Substitutions in a minibinder against a bacterial acyl-CoA thioester hydrolase

The target is a bacterial acyl-CoA thioester hydrolase.

Target sequence: MKPYKHKVAYYETDRMGITHHSNYIRWMEEARVEFLAQAGFGYEQMEEQGVISPVLSANCNYKRSTTFGDTVSIVVYVKEMSPAKIRMGYKMYNAKTGELCTTGETSHCFIASNGRPIRIKRDMPEFFGKMTELAAEYEEENKK

Starting binder sequence: SGDPPPEVEYRPDGSGVLIYQFPYEPDDTEAEKADRYAVNQIVYRRAAERNPYSTFIVRDRGDRVVVYEIFPDAAYIN

Here is the predicted structure of the unmutated complex.
């Protein structure tokens, strides 16, 4: 899976020239959208089938700042795929220096058009299978 | 599909209860059951915020999650 790359815009920085912390959450969404599209399960495809995916939780840990003109490389991975929800992780690097600047996590469920939460394993079995495979790959890579 | 359709119980004044059921699967682990329960709690808490006339009660019955939507008039559940 190719990392998502974001070039920090001037308007994303505060008076001190430092990226405002709220932007990292927006970049996580952009990176997630691209990750799912690369996996073959884009949000447009889901919405055509009447399924939406609300965010249940989001968090970030800010380790190093970024500034205007930096390119941030965001690696998305699946931390856990359960029958009812998915937990996704994010590692964000300064593309020039290779330094880890931010980490994050989001969790999500899926809601059918009638507003009821769905059981992902039963109702989206191909998605569940692919994300379970990707979660296993992440776990194996982090034992090294 | 998969989950049972909701059941409705009306009172004579048009108020009532919608009952949604979300069975656990036989092979669900305790962690997987907990995830499904927690997801229903979050989803229906948010539904209550958008529907202030109804009360939502989410219960874990051991073999399923049950959600009770208590409404004052059938017009509020559409």
């Amino acid at each position: 899976m190719k990392p998502y790359k974001h070039k920090v815009a001037y308007y994303e920085t505060d008076r001190m020239g430092i990226t405002h912390h709220s932007n990292y959450i927006r970049w996580m969404e952009e990176a997630r959208v691209e990750f799912l599209a690369q996996a073959g399960f884009g949000y447009e495809q889901m919405e055509e089938q009447g399924v939406i995916s609300p965010v249940l939780s989001a968090n970030c840990n800010y380790k190093r700042s970024t500034t205007f003109g930096d390119t941030v490389s965001i690696v998305v991975y699946v931390k856990e795929m359960s029958p009812a929800k998915i937990r996704m992780g994010y590692k964000m690097y300064n593309a020039k220096t290779g330094e880890l600047c931010t980490t994050g996590e989001t969790s999500h469920c899926f809601i059918a058009s009638n507003g009821r939460p769905i059981r992902i394993k039963r109702d989206m079995p191909e998605f569940f299978g692919k994300m379970t495979e990707l979660a296993a790959e992440y776990e194996e890579e982090n034992k090294k | 599909s998969g989950d049972p359709p909701p059941e409705v119980e009306y009172r004579p004044d048009g108020s009532g209860v919608l009952i949604y059921q979300f069975p656990y699967e036989p092979d669900d682990t305790e962690a997987e059951k907990a995830d499904r329960y927690a997801v229903n709690q979050i989803v229906y808490r948010r539904a209550a915020e958008r529907n202030p006339y109804s009360t939502f009660i989410v219960r874990d019955r051991g073999d399923r999650v049950v959600v009770y939507e208590i409404f004052p008039d059938a017009a509020y559940i559409n």

All structures, and all judgments of whether a swap strengthens, weakens or preserves binding, are computed rather than measured.

The first trial applies p.Asp3Trp/p.Asp35Ala/p.Arg36Ile/p.Arg46Tyr to the starting binder, and predicted affinity turns out much lower. The swaps remove side chains that form salt bridges with target Arg122 (binder Asp3) and Lys85 (binder Asp35), and a hydrogen bond to the backbone of target Val55 (binder Arg46). No reliable pose emerges, so the loss cannot be localized. The starting binder remains the reference, meaning the best design so far, on which each trial is built and against which it is compared.

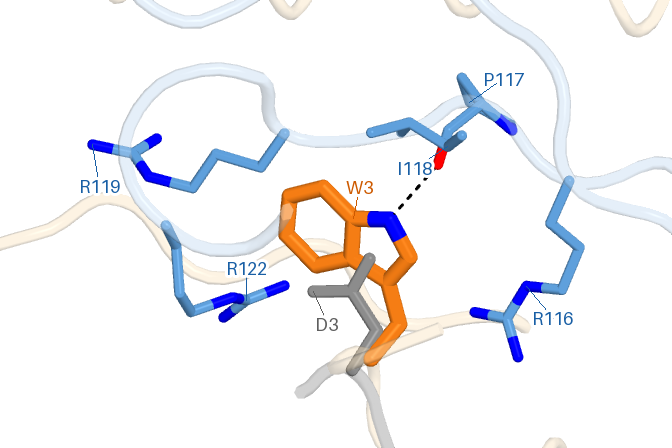
Binder p.Asp3Trp near target Arg116, Arg119 and Arg122, with the old side chain gray, the new one orange and target residues blue. These views use one predicted model apiece and draw its polar contacts as dashes; the discussion ignores those that don't recur across predictions.

In a word, the prediction for p.Glu32Asp/p.Asp35Glu/p.Asn40Ala/p.Ile57Thr is worse. In the binder's first helix, Asp32 still rests against target Pro83, while Glu35 keeps the hydrogen bond to target Ser82 but loses the Lys85 salt bridge. Binder Pro4 and Gln21 also lose their backbone hydrogen bonds to target Arg116, and new contacts with Arg119 apparently do not compensate.

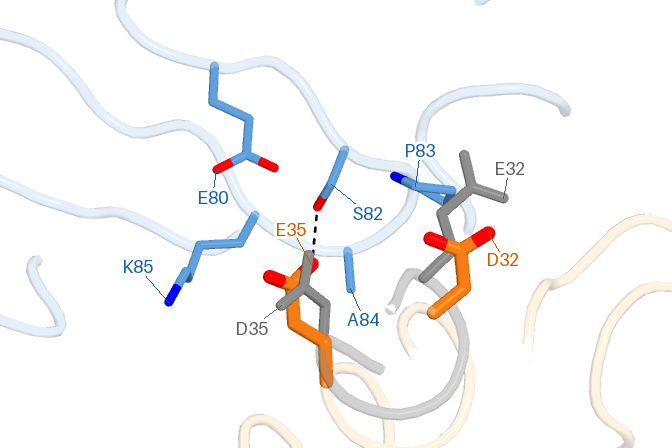
Binder p.Asp35Glu/p.Glu32Asp beside target Ser82, Pro83 and Lys85.

Carrying p.Asp35Glu alone, the binder is expected to attach less firmly. The charge is unchanged, but the longer side chain lies against target Ala84 and Lys85 without forming the salt bridge. Contacts with target Arg119 also rearrange. Aspartate's shorter reach may place the carboxylate better in this design.

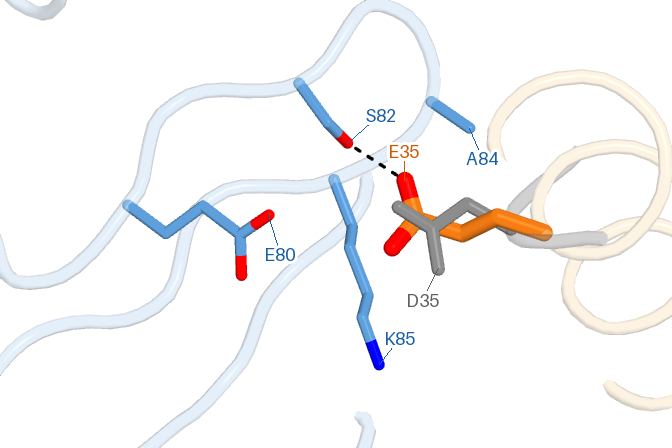
Binder p.Asp35Glu among target Glu80, Ser82, Ala84 and Lys85.

Modelled binding after p.Arg36Trp is improved. Binder Arg36, in the first helix, sits close to target Arg119 and Arg122, which share its positive charge. Tryptophan instead packs against target Ala84, Pro117, Ile118 and Arg119. Relief of repulsion and burial of a broad aromatic ring probably both contribute, outweighing the lost hydrogen bond from binder Gln21 to target Arg116. This variant becomes the reference.

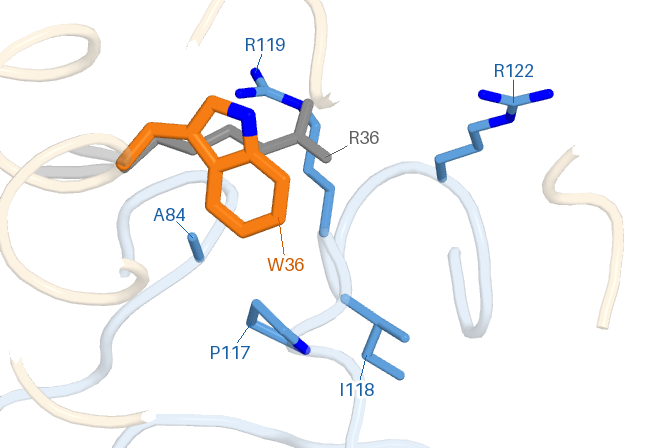
Binder p.Arg36Trp with target Ala84, Pro117, Ile118, Arg119 and Arg122.

The effect of p.Asp3Glu/p.Asp27Thr/p.Asn40Tyr/p.Val43Ala is a large drop in predicted binding. Binder Glu3 gains a salt bridge with target Arg116, and Tyr40 packs on target Pro117. However, binder Thr27 cannot keep the salt bridge to target Lys121, and Ala43 no longer reaches target Ile111. The hydrogen bonds from binder Pro4 and Asp35 also disappear, so several losses may add together.

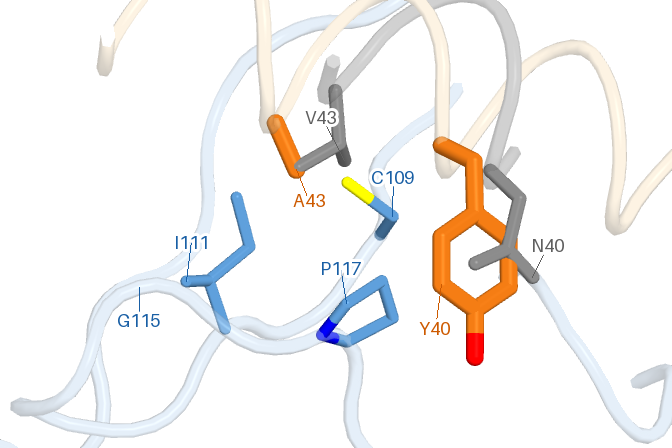
Binder p.Val43Ala/p.Asn40Tyr near target Ile111 and Pro117.

Computed affinity following p.Pro6Asn/p.Asp28Met/p.Ile42Asn/p.Tyr44Ala comes out far lower. Methionine at binder loop position 28 gives up the salt bridge with target Arg119, and Ala44 loses tyrosine's contact with target Pro117. Binder Asn42 still touches target Leu56, but a polar amide is probably a poorer partner for leucine than isoleucine is.

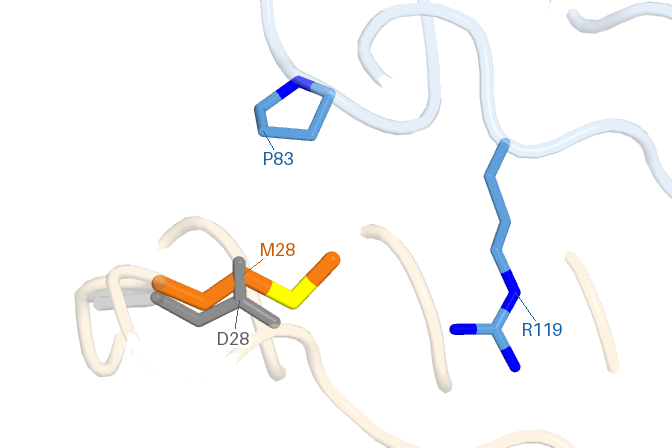
Binder p.Asp28Met with target Pro83 and Arg119.

Summed up briefly, p.Phe22Trp/p.Glu25Gln/p.Glu32Lys/p.Asp35Ser is predicted to be much worse. The swaps enlarge the binder ring that lies on target Arg116 and Pro117, remove three acids and add a lysine. A more positive binder plausibly suits this basic surface poorly, but the complex is too uncertain to show what the new residues do.

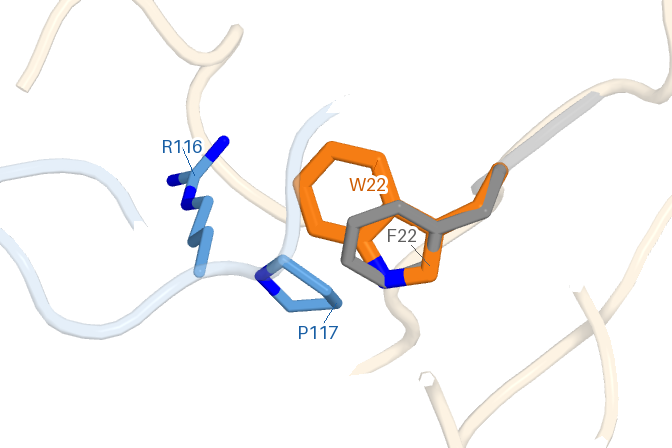
Binder p.Phe22Trp near target Arg116 and Pro117, with the variant laid onto the earlier design's pose.

With p.Tyr20Glu/p.Phe22Leu/p.Val43Ala/p.Arg46Pro, the binder is expected to hold far less firmly. In its second strand, Glu20 pairs with target Arg116, but Leu22 retains only the Pro117 contact. Binder Ala43 again loses target Ile111. Proline at 46 removes the hydrogen bond to target Val55 and may also distort the binder's helix.

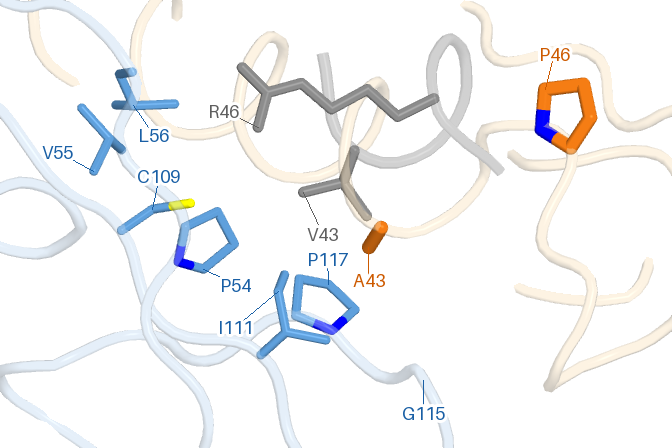
Binder p.Val43Ala/p.Arg46Pro near target Val55, Ile111 and Pro117.

Predicted binding after p.Pro5Trp/p.Pro23Gln/p.Glu25Trp/p.Val39Phe is sharply reduced. In the reference, the first three binder positions only graze the target, whereas Val39 sits against target Cys109. Phenylalanine could crowd that site, and replacing two prolines could loosen the binder, but there is no dependable pose to support either explanation.

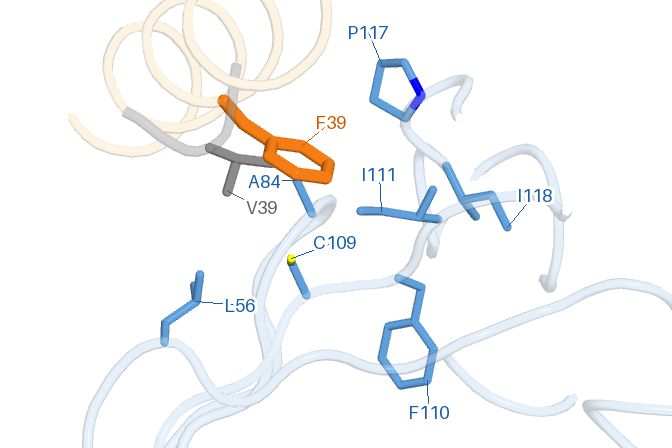
Binder p.Val39Phe near target Leu56, Ala84, Cys109 and Ile111.

Relative to the reference, p.Phe22Leu/p.Glu25Gln/p.Asp28Phe/p.Arg46Val greatly weakens modelled binding. Binder Leu22 comes away from both target Arg116 and Pro117. Binder Phe28 trades the Arg119 salt bridge for packing on target Pro83, and Val46 has no side-chain donor for the backbone of target Val55. The added nonpolar contact appears to be poor compensation.

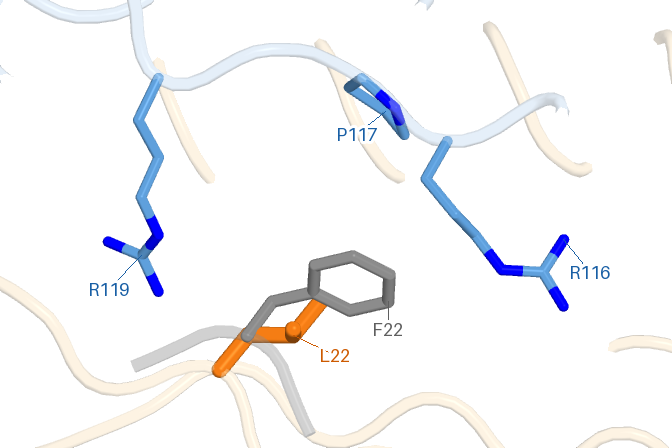
Binder p.Phe22Leu with target Arg116, Pro117 and Arg119.

Predicted affinity following p.Asp35Glu, now in the Trp36 background, turns out essentially unchanged. Binder Glu35 keeps the contacts with target Ser82 and Lys85, adds a hydrogen bond to the Ala84 backbone and no longer sits close to target Glu80. In this reference Asp35 already lacks the Lys85 salt bridge, which may explain why a swap that was costly earlier is now neutral. Asp35 is retained.

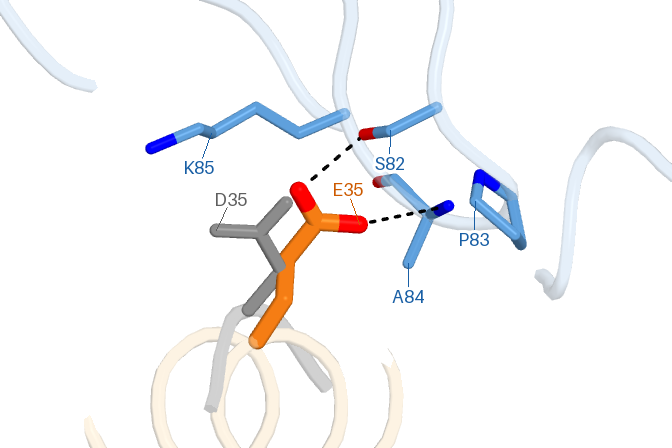
Binder p.Asp35Glu beside target Ser82, Ala84 and Lys85.

In short, the prediction for p.Pro5Ser/p.Tyr20Glu/p.Phe22Glu/p.Glu32Lys is far worse. Binder Glu20 and Glu22 form salt bridges with target Arg116 and Arg122, respectively, but the aromatic packing of position 22 on Arg116 and Pro117 is gone. Binder Pro4 and Asp35 lose their hydrogen bonds too. Exposed ion pairs, which compete with water, may not replace a well-seated ring.

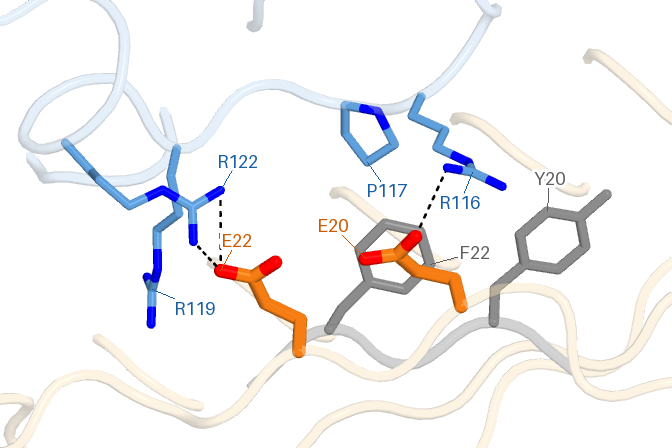
Binder p.Phe22Glu/p.Tyr20Glu with target Arg116, Pro117 and Arg122.

Carrying p.Tyr20Trp/p.Pro23Gln/p.Glu25Arg/p.Asp28Ser, the binder is predicted to attach less firmly. Binder Gln23 gains a backbone hydrogen bond to target Arg119, but Trp20 only brushes target Arg116, and neither Arg25 nor Ser28 makes a lasting contact. The salt bridges from binder positions 27 and 28 are both lost, suggesting that this loop is better kept acidic.

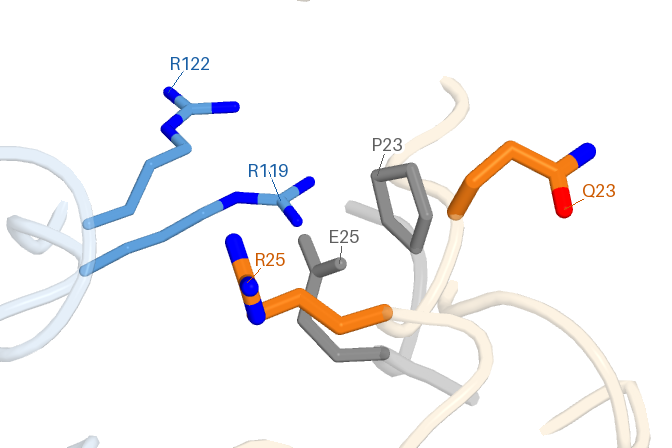
Binder p.Glu25Arg/p.Pro23Gln near target Arg119 and Arg122.

Computed binding after p.Asp3Tyr is reduced. In this reference, Asp3 in the binder's N-terminal loop makes only a glancing contact with target Arg116. Tyrosine packs on target Arg122 and hydrogen bonds to it, but binder Pro4 loses its hydrogen bond to Arg116 and Phe22 leaves target Pro117. The new contact seems to come at the expense of existing ones, and it also removes a negative charge near several arginines.

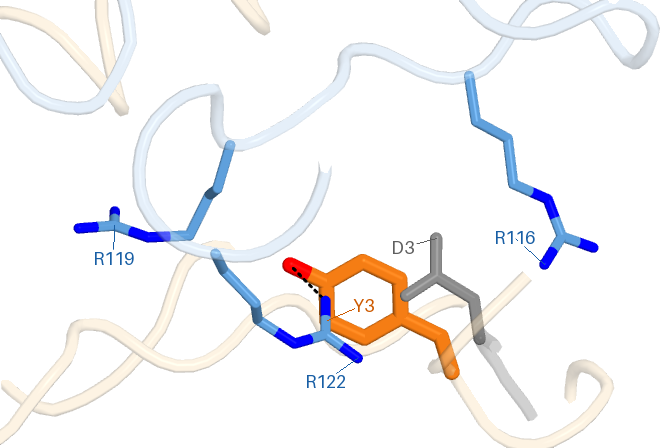
Binder p.Asp3Tyr with target Arg116, Arg119 and Arg122.

The effect of p.Ser1Gly/p.Phe22Tyr/p.Lys33Ala/p.Asn40Val is an improvement in predicted binding. Binder Tyr22 preserves the ring's packing on target Arg116 and Pro117 and adds a hydrogen bond to Arg116. Elsewhere, binder Val39 regains target Ala84 and Arg46 gains target Pro54, while Tyr20 leaves Arg116. Binder positions 1 and 33 have no stable target contact, and Val40 only skims Pro117. The tyrosine hydroxyl is a plausible contributor, but no trial isolates it. All four swaps enter the reference.

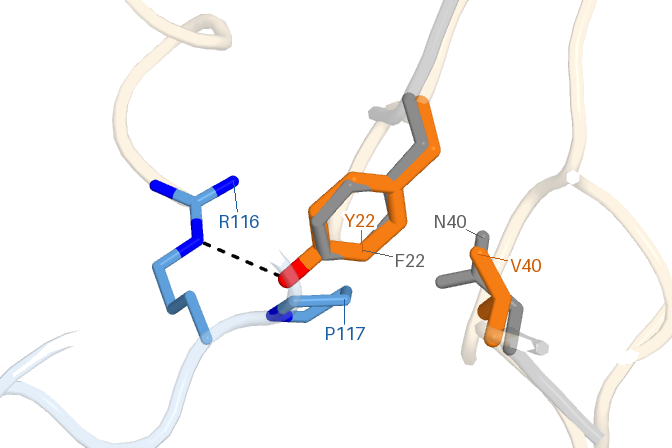
Binder p.Phe22Tyr/p.Asn40Val beside target Arg116 and Pro117.

Modelled affinity following p.Asp3Gly turns out lower. In the new reference, binder Asp3 again forms a salt bridge with target Arg122, which glycine cannot make. Binder Gly2 and Tyr20 pick up contacts with target Arg116, while Arg46 loses target Pro54. Together with the tyrosine result, this suggests that a negative charge is useful at position 3.

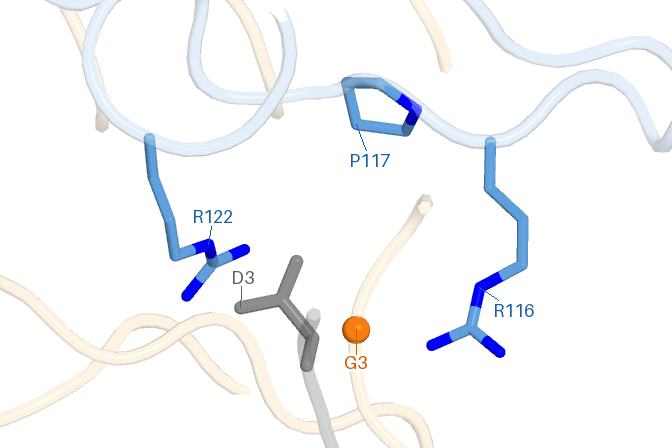
Binder p.Asp3Gly near target Arg116, Pro117 and Arg122.

Put briefly, p.Glu25Ala/p.Glu32Asp/p.Tyr44Asp/p.Arg46Lys is predicted to be much worse. In the reference, binder Glu25 rests on target Arg119, Glu32 on Pro83, and Arg46 on Pro54 and the Val55 backbone. Although two swaps conserve charge, the variant cannot be placed on the target with confidence, and the cause is unresolved.

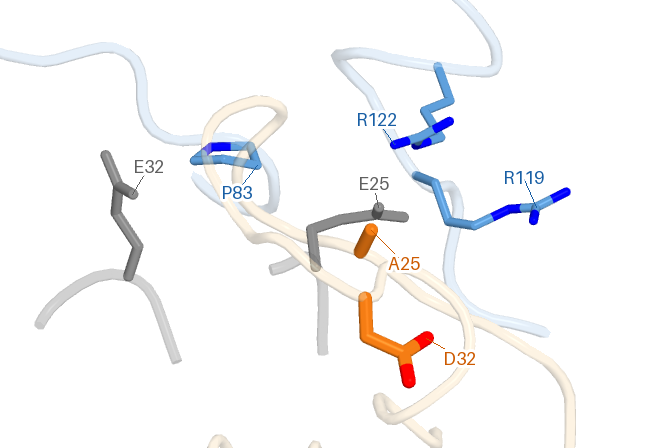
Binder p.Glu25Ala/p.Glu32Asp near target Pro83, Arg119 and Arg122.

The best design overall carries p.Ser1Gly/p.Phe22Tyr/p.Lys33Ala/p.Arg36Trp/p.Asn40Val. It is predicted to bind far better than the starting binder, and its interface is modelled with confidence.

Final binder sequence: GGDPPPEVEYRPDGSGVLIYQYPYEPDDTEAEAADWYAVVQIVYRRAAERNPYSTFIVRDRGDRVVVYEIFPDAAYIN

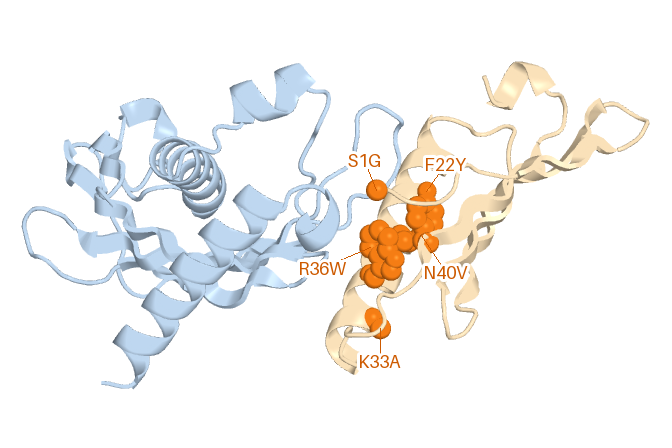
The whole final complex, with the target pale blue, the binder pale orange and side chains that differ from the start shown as orange spheres.

For this target, the predictions favor a nonpolar helical face bordered by acids. The clearest gain is tryptophan at binder position 36, against target Ala84 and Pro117 through Arg119. Beside it, binder Val39, Ile42 and Val43 supply medium-sized aliphatic contacts to target Cys109, Leu56 and Ile111, respectively. Binder position 22 is best served by a ring on target Arg116 and Pro117, with tyrosine also offering a hydrogen bond. At the edges, binder Asp3, Asp27, Asp28 and Asp35 pair with target Arg122, Lys121, Arg119 and Lys85, and binder Arg46 hydrogen bonds to the Val55 backbone.

The predictions disfavor positive charge facing the target's arginines, removal of those acids, smaller or polar residues on the helical face, and loss of the ring at position 22. Several weaker variants also lose the backbone hydrogen bond from binder Pro4 to target Arg116, and extra salt bridges do not rescue them. Only binder positions 3, 35 and 36 are tested singly, so the other preferences are inferred from combined swaps and modelled contacts.